# Designing a minibinder against a DUF4164 family protein

The target was a DUF4164 family protein from Neoroseomonas oryzicola.

Target sequence: MTEQSEPGAPARLDWLELSEDLQAVVDASRDVATAVDRLTAEHDRLGGTNDARQLQEALDNANQNLASAADALDRATRRLSEKAVAIVGLALDAEHGRM

Starting binder: VSEEEFERAEARFARAFVRVVLGEGDEDEFLEAEAALVEAQTGEPPDPEEARRRFERTRRVGFRLLPPSLRREIRRRLA

Computed backbone of the complex, before any changes:
Amino acid sequence: MTEQSEPGAPARLDWLELSEDLQAVVDASRDVATAVDRLTAEHDRLGGTNDARQLQEALDNANQNLASAADALDRATRRLSEKAVAIVGLALDAEHGRM
Amino acid sequence: VSEEEFERAEARFARAFVRVVLGEGDEDEFLEAEAALVEAQTGEPPDPEEARRRFERTRRVGFRLLPPSLRREIRRRLA
Repeated sequence: MTEQSEPGAPARLDWLELSEDLQAVVDASRDVATAVDRLTAEHDRLGGTNDARQLQEALDNANQNLASAADALDRATRRLSEKAVAIVGLALDAEHGRM
Repeated sequence: VSEEEFERAEARFARAFVRVVLGEGDEDEFLEAEAALVEAQTGEPPDPEEARRRFERTRRVGFRLLPPSLRREIRRRLA
């Protein structure tokens, strides 16, 4: 494996690196699901409470965590999609037998 | 020769990967191509269970990676 890449030259497919990007999307999806569960639990706990200010702060914190997880998922997905498009190019080149 | 072998493994894998992303992938085809590419990259065959997990992640996540219009175009060109 070379430590240097030439600018502008097509890079070899690094599937193990790409598989780490796949794992990042899976992990980010799990983080979003966890944030949704926590927000739902906080919302359920708000029923009947007398201290709305403290509960609103807890809901704001949970909403902020959800927004952060969703953003991380979006960024990980975009990185993976860019690499997937590059792989599409490799598959199309191989199909057409470019010399 | 080693470079040619890597390029063949790369092309075979790229095709299998695209089919999985399009929702049309065959598990055996993917795992065979993935094993050849991993061995070409690392010098060792992959752990079969790890390879199966990477296939499942690719199938699950991959459906969301390409816009519908691009998916239709790819299907037309690779058909």

All structures and binding effects here are computational predictions, not measurements.

## A14K and E34R

With A14K and E34R, the binder's predicted engagement with the target was severely impaired. Binder A14 had sat against target L90 and A91, while binder E34 had hydrogen-bonded to target W15. The variant had no reliable pose. Lysine may have crowded a nonpolar patch, or arginine may have cost the hydrogen bond.

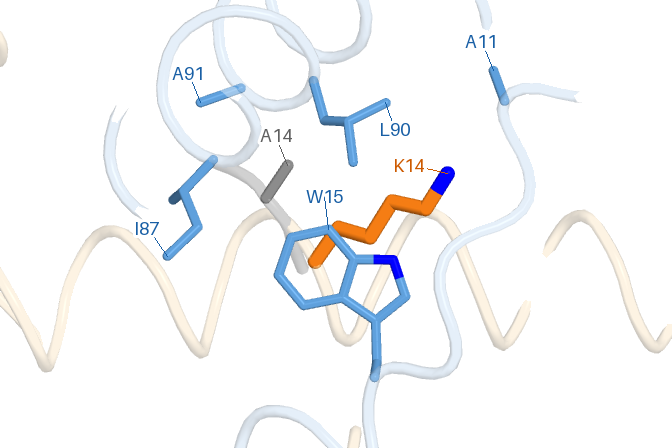
A14K near target I87, L90 and A91, with the old side chain gray, the new one orange and target residues blue. Each close-up shows one of several predicted models, with close polar atoms joined by dashes; the discussion ignores those that don't recur across predictions.

## V18F and E34D

Carrying V18F and E34D, the binder was expected to bind far less avidly. Its V18, in helix 1, had rested on target I87 and V88. No convincing complex emerged. Phenylalanine may have been too bulky there, or the shorter aspartate unable to reach target W15.

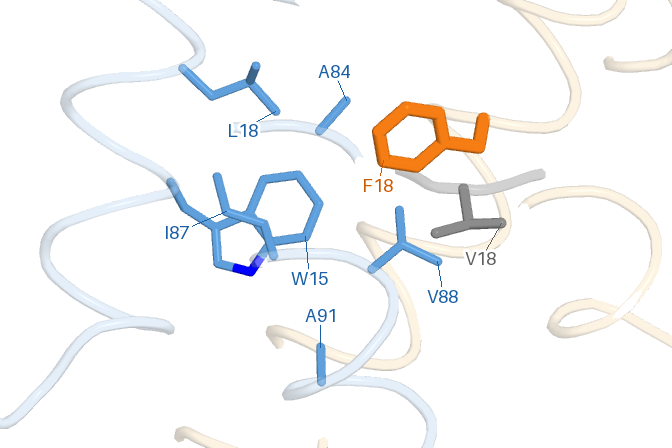
V18F near target A84, I87, V88 and A91.

## E10R and R57K

When E10R and R57K were made, predicted recognition deteriorated sharply. Binder E10 had hydrogen-bonded to the backbone of target L13, and binder R57 to target Q23. With the variant's placement uncertain, the charge reversal could not be separated from the milder lysine swap.

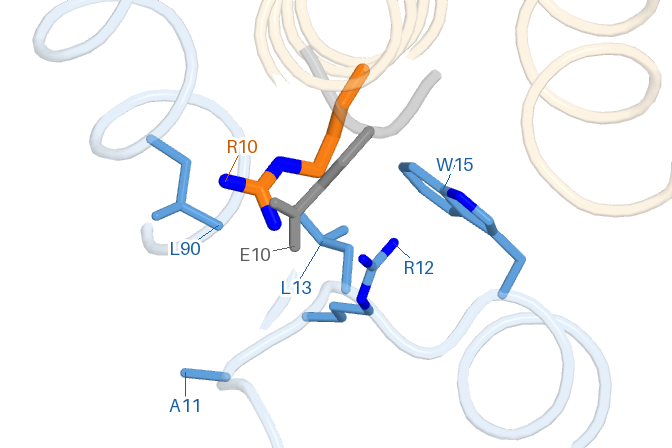
E10R near target R12, L13 and L90.

## A14I and L37M

Once the binder took on A14I and L37M, its modelled engagement was greatly weakened, leaving no dependable pose. Binder L37 had lain against target L13. Both larger residues tried at binder position 14 had now fared badly, hinting at little room beside target L90 and A91, though neither was tested alone.

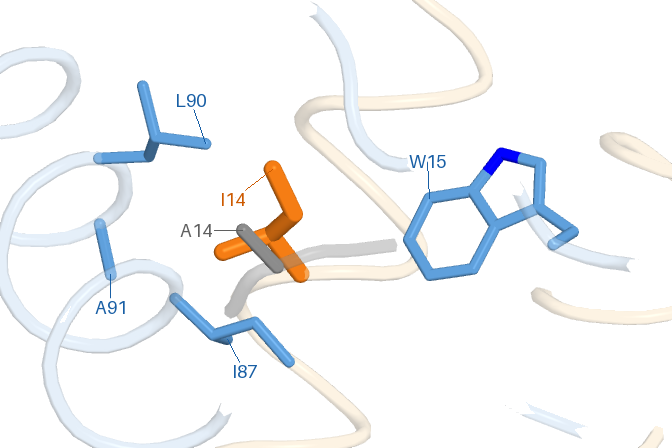
A14I near target I87, L90 and A91.

## E10I and L66V

With E10I and L66V, the binder was predicted to bind less avidly. Its I10 still touched target L13 but lost the backbone hydrogen bond and the contact with target L90. Binder L66, in a loop, had grazed target A84, V85 and V88, whereas the shorter valine made no lasting contact. Either loss could have mattered.

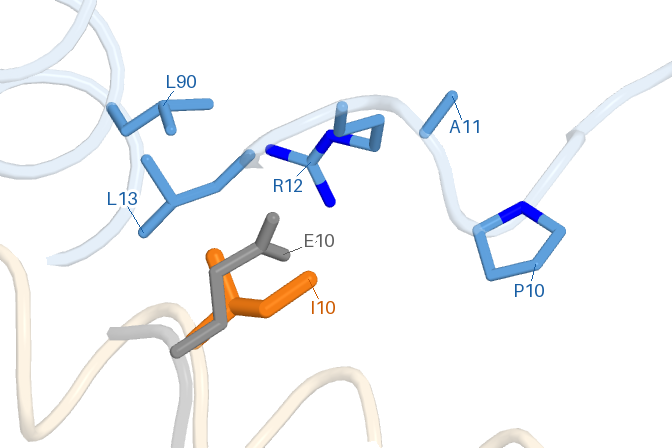
E10I near target R12, L13 and L90.

## F6R and E10R

After F6R and E10R, computed recognition fell steeply, and the binder could not be placed reliably. Its F6 had leaned on target R12. Adding positive charges near that arginine plausibly caused repulsion.

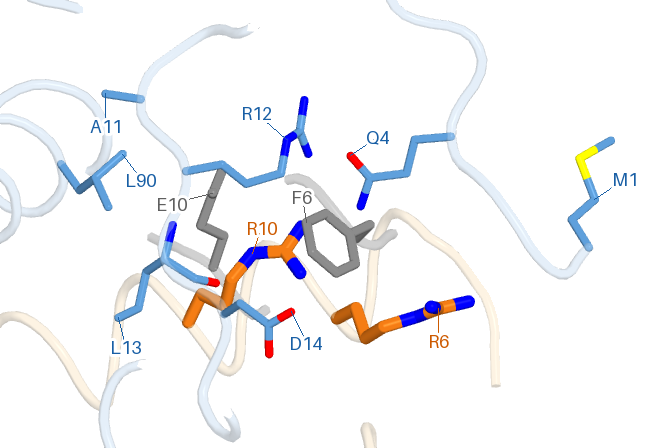
F6R and E10R near target R12, L13 and D14.

## F13H and F17L

Given F13H and F17L, the binder's predicted engagement was badly impaired. Its F13 had covered target L13 and W15, and its F17 had spanned target W15, L18, A84 and I87. No trustworthy pose remained, suggesting that this greasy surface needed at least one of those large hydrophobic rings.

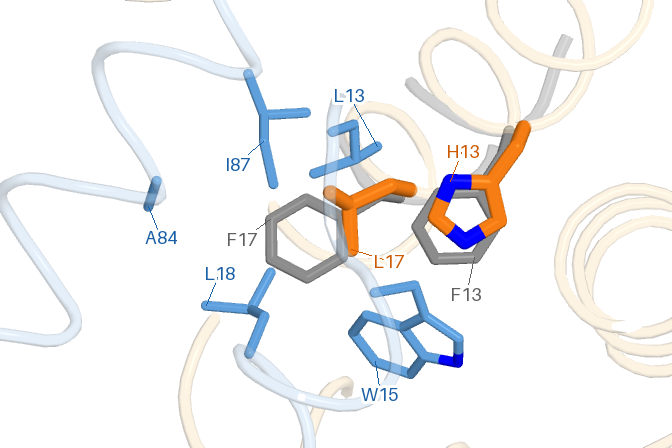
F13H and F17L, laid onto the earlier design's pose, near target L13, W15, L18, A84 and I87.

## F6Y

With F6Y, the binder was expected to bind much as before. Tyrosine kept the contact with target R12 and added a hydrogen bond to the target's L13 backbone, but binder Q41 lost its bond to target D14. These effects may have cancelled. The starting binder remained the working design.

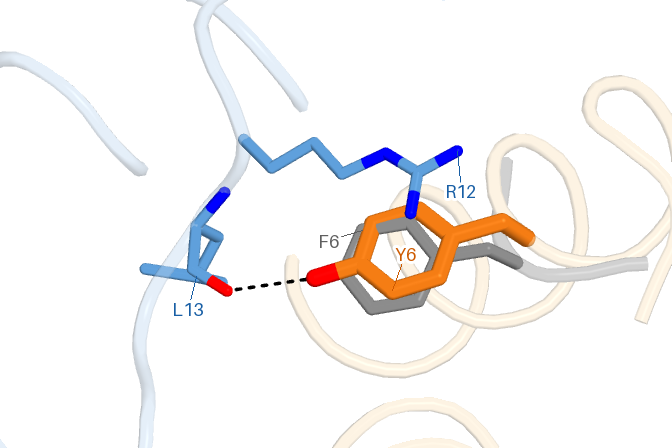
F6Y near target R12 and L13.

## L66F

When L66F was made, predicted recognition improved. Where leucine had only brushed target A84, V85 and V88, phenylalanine settled against them, probably because its broad ring filled the gap to this nonpolar patch. Elsewhere, binder V38 gained contact with target W15, while binder Q41 let go of target D14. This variant became the working design.

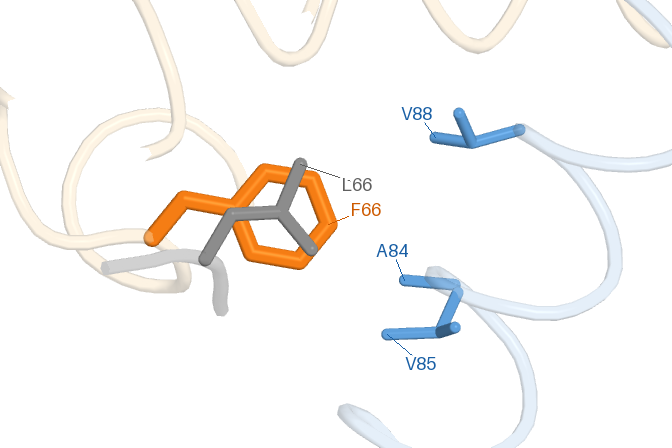
L66F near target A84, V85 and V88.

## F6L and T42L

As the binder took on F6L and T42L, its modelled engagement was enhanced. Its position 6 lost touch with target R12, which formed a salt bridge with binder E10 instead, and E10 gave up its backbone hydrogen bond. In binder helix 2, T42 had made no stable contact, but leucine reached target W15 and L16. That hydrophobic cover was a plausible, though unisolated, source of the gain. Both swaps joined the working design.

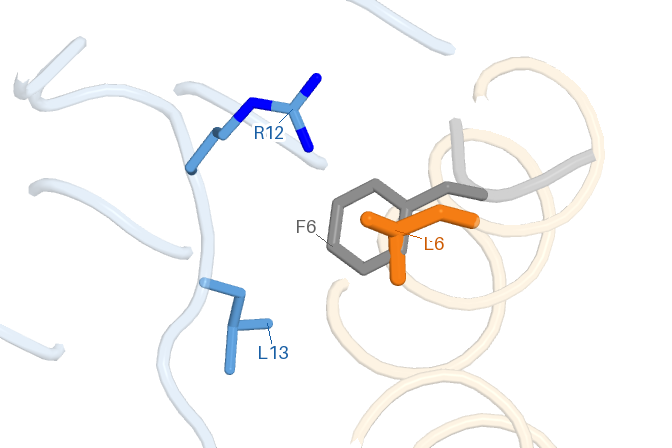
F6L near target R12 and L13.

## T58V

With T58V, the binder was predicted to bind much less avidly, and the swap was dropped. In its helix 3, threonine had skimmed target L22, whereas valine pressed against both L22 and W15. Meanwhile, binder V38 lost contact with target W15, and binder Q41 lost its bond to that residue's backbone. Valine may have disturbed the fit around the tryptophan, although the contacts did not fully explain so large a drop.

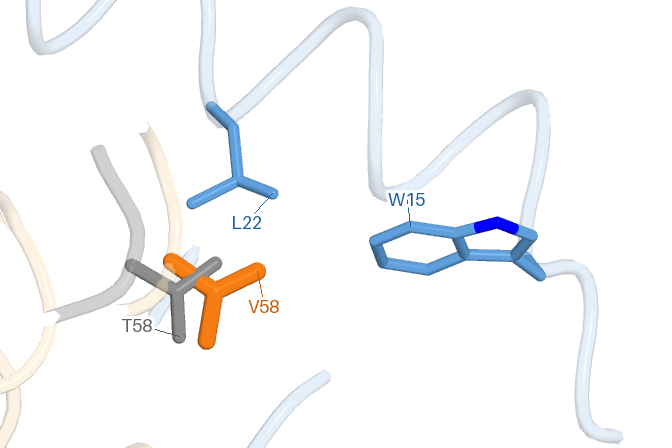
T58V near target W15 and L22.

## Q41K and V61D

Following Q41K and V61D, computed recognition deteriorated drastically, with no credible pose. Binder Q41 had hydrogen-bonded to the target backbone at L13 and W15, and binder V61 had nestled against target L22 and V25. Lysine cannot both donate and accept hydrogen bonds as glutamine does, and aspartate is costly to bury, so either could have been responsible.

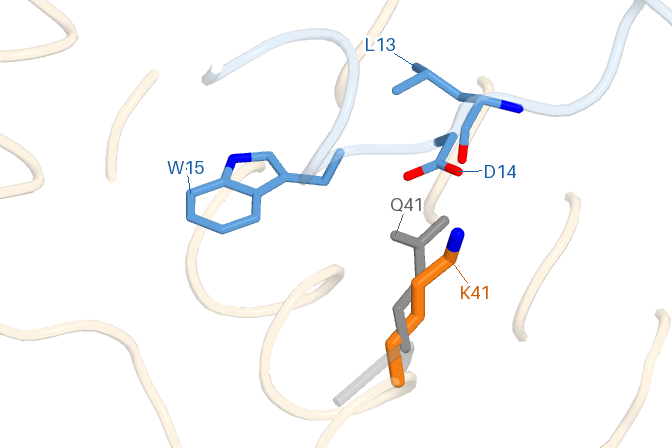
Q41K, laid onto the earlier design's pose, near target L13, D14 and W15.

## E34W

When the binder took on E34W, its predicted engagement was impaired. The new ring touched target W15 but lacked glutamate's hydrogen bond to it. Binder F13 shifted from target L13 and L18 onto W15, and binder F17 left target A84. The bulk seemed to rearrange neighbouring contacts unfavorably.

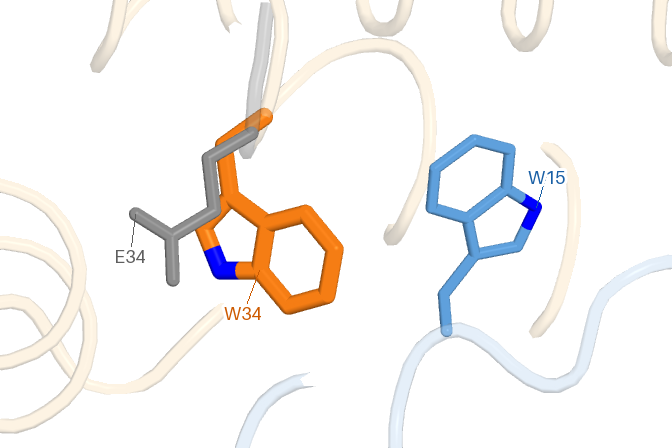
E34W near target W15.

## L78I

With L78I, the binder was expected to bind far less avidly. Leucine in its helix 4 had fitted against target A91 and L92, but isoleucine only grazed target L92, E95 and H96. Binder L42 also lost target W15. Isoleucine branches closer to the backbone, so shape probably mattered here even at equal size.

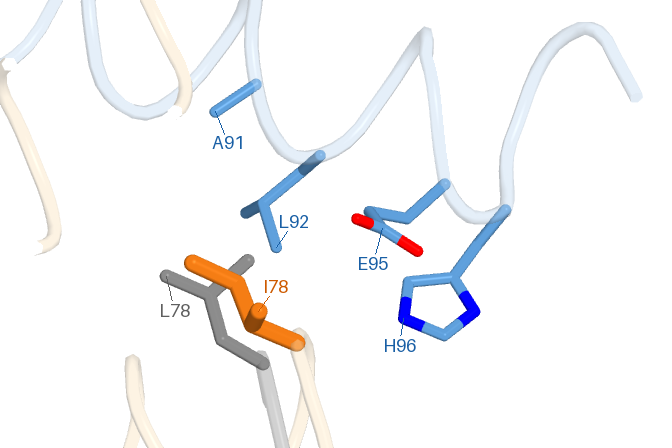
L78I near target A91, L92, E95 and H96.

## F13Y and A35R

After F13Y and A35R, predicted recognition improved. Binder Y13 kept phenylalanine's contacts with target L13 and L18 and added W15, while binder position 35 had no persistent target contact before or after. Tyrosine was therefore the likelier contributor, but an indirect effect of arginine could not be excluded. Both swaps entered the working design.

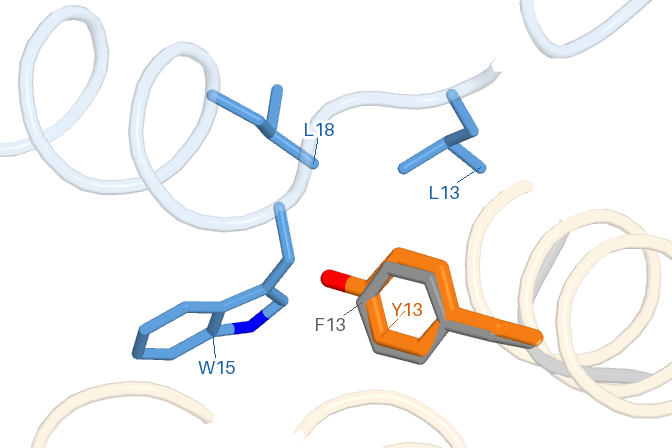
F13Y near target L13, W15 and L18.

## Y13L and Q41A

With Y13L and Q41A in place, modelled engagement was heavily impaired. The binder's new leucine reached only target W15, losing target L13 and L18, and alanine could not replace glutamine's hydrogen bonds to the target backbone. Binder E34 and V38 also lost target W15, suggesting that the whole cluster around it had loosened.

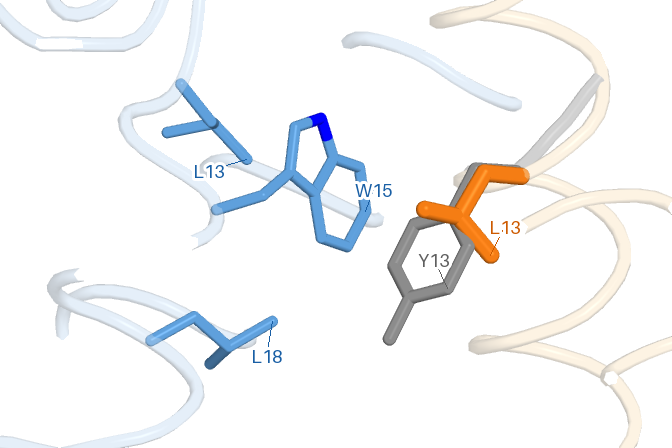
Y13L near target L13, W15 and L18.

## E10F

With E10F, the binder was predicted to bind less avidly. Its E10 by now only lightly touched target R12 and L13, and phenylalanine lay more closely against both. The contacts thus did not explain the decline, though losing a negative charge near target R12 may have contributed.

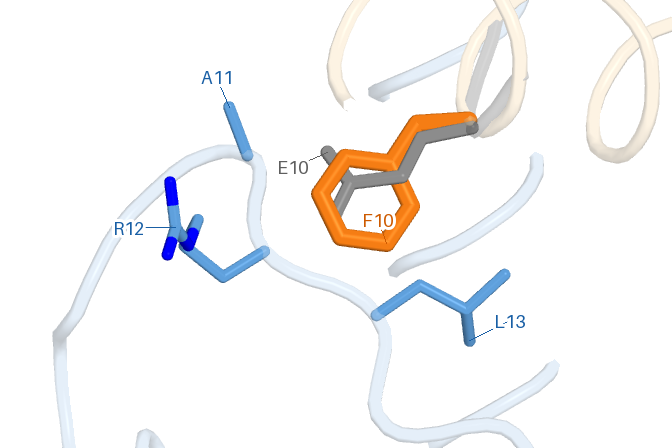
E10F near target R12 and L13.

## The final design

The best design overall carried F6L, F13Y, A35R, T42L and L66F. It was predicted to bind far better than the starting binder, with a confidently modelled interface.

Final binder: VSEEELERAEARYARAFVRVVLGEGDEDEFLEAERALVEAQLGEPPDPEEARRRFERTRRVGFRLFPPSLRREIRRRLA

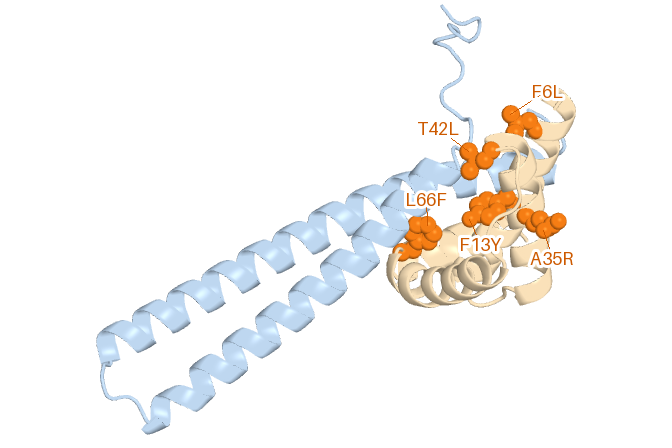
The final complex, with the target pale blue, the binder pale orange and side chains that differ from the start as orange spheres.

## What this target wants from a binder

The predictions favored a close, mostly hydrophobic fit around target W15, supplied by binder Y13, L37, V38, L42 and R54. Binder E34 hydrogen-bonded to that tryptophan, and binder Q41 to the target backbone at L13 and W15. Keeping these polar residues, with aromatic rings at binder positions 13 and 17, looked safest.

Along the target's A84 to L92 stretch, the models favored matching shape: a broad phenylalanine at binder position 66, leucine at 78 and, less certainly, small A14 and V18. Binder F17, I74 and R77 completed this surface, with binder R15 forming a salt bridge to target E95. In binder helix 3, V61 covered target L22 and V25, L65 met target L80 and S81, and R57 hydrogen-bonded to target Q23.

The predictions disfavored the single binder swaps T58V, L78I, E34W and E10F, and every variant that replaced E10. Paired swaps also cautioned against positive charge near target R12 and charged residues on nonpolar patches. Extra contact alone did not reliably improve predicted binding, particularly when neighbours lost their hold.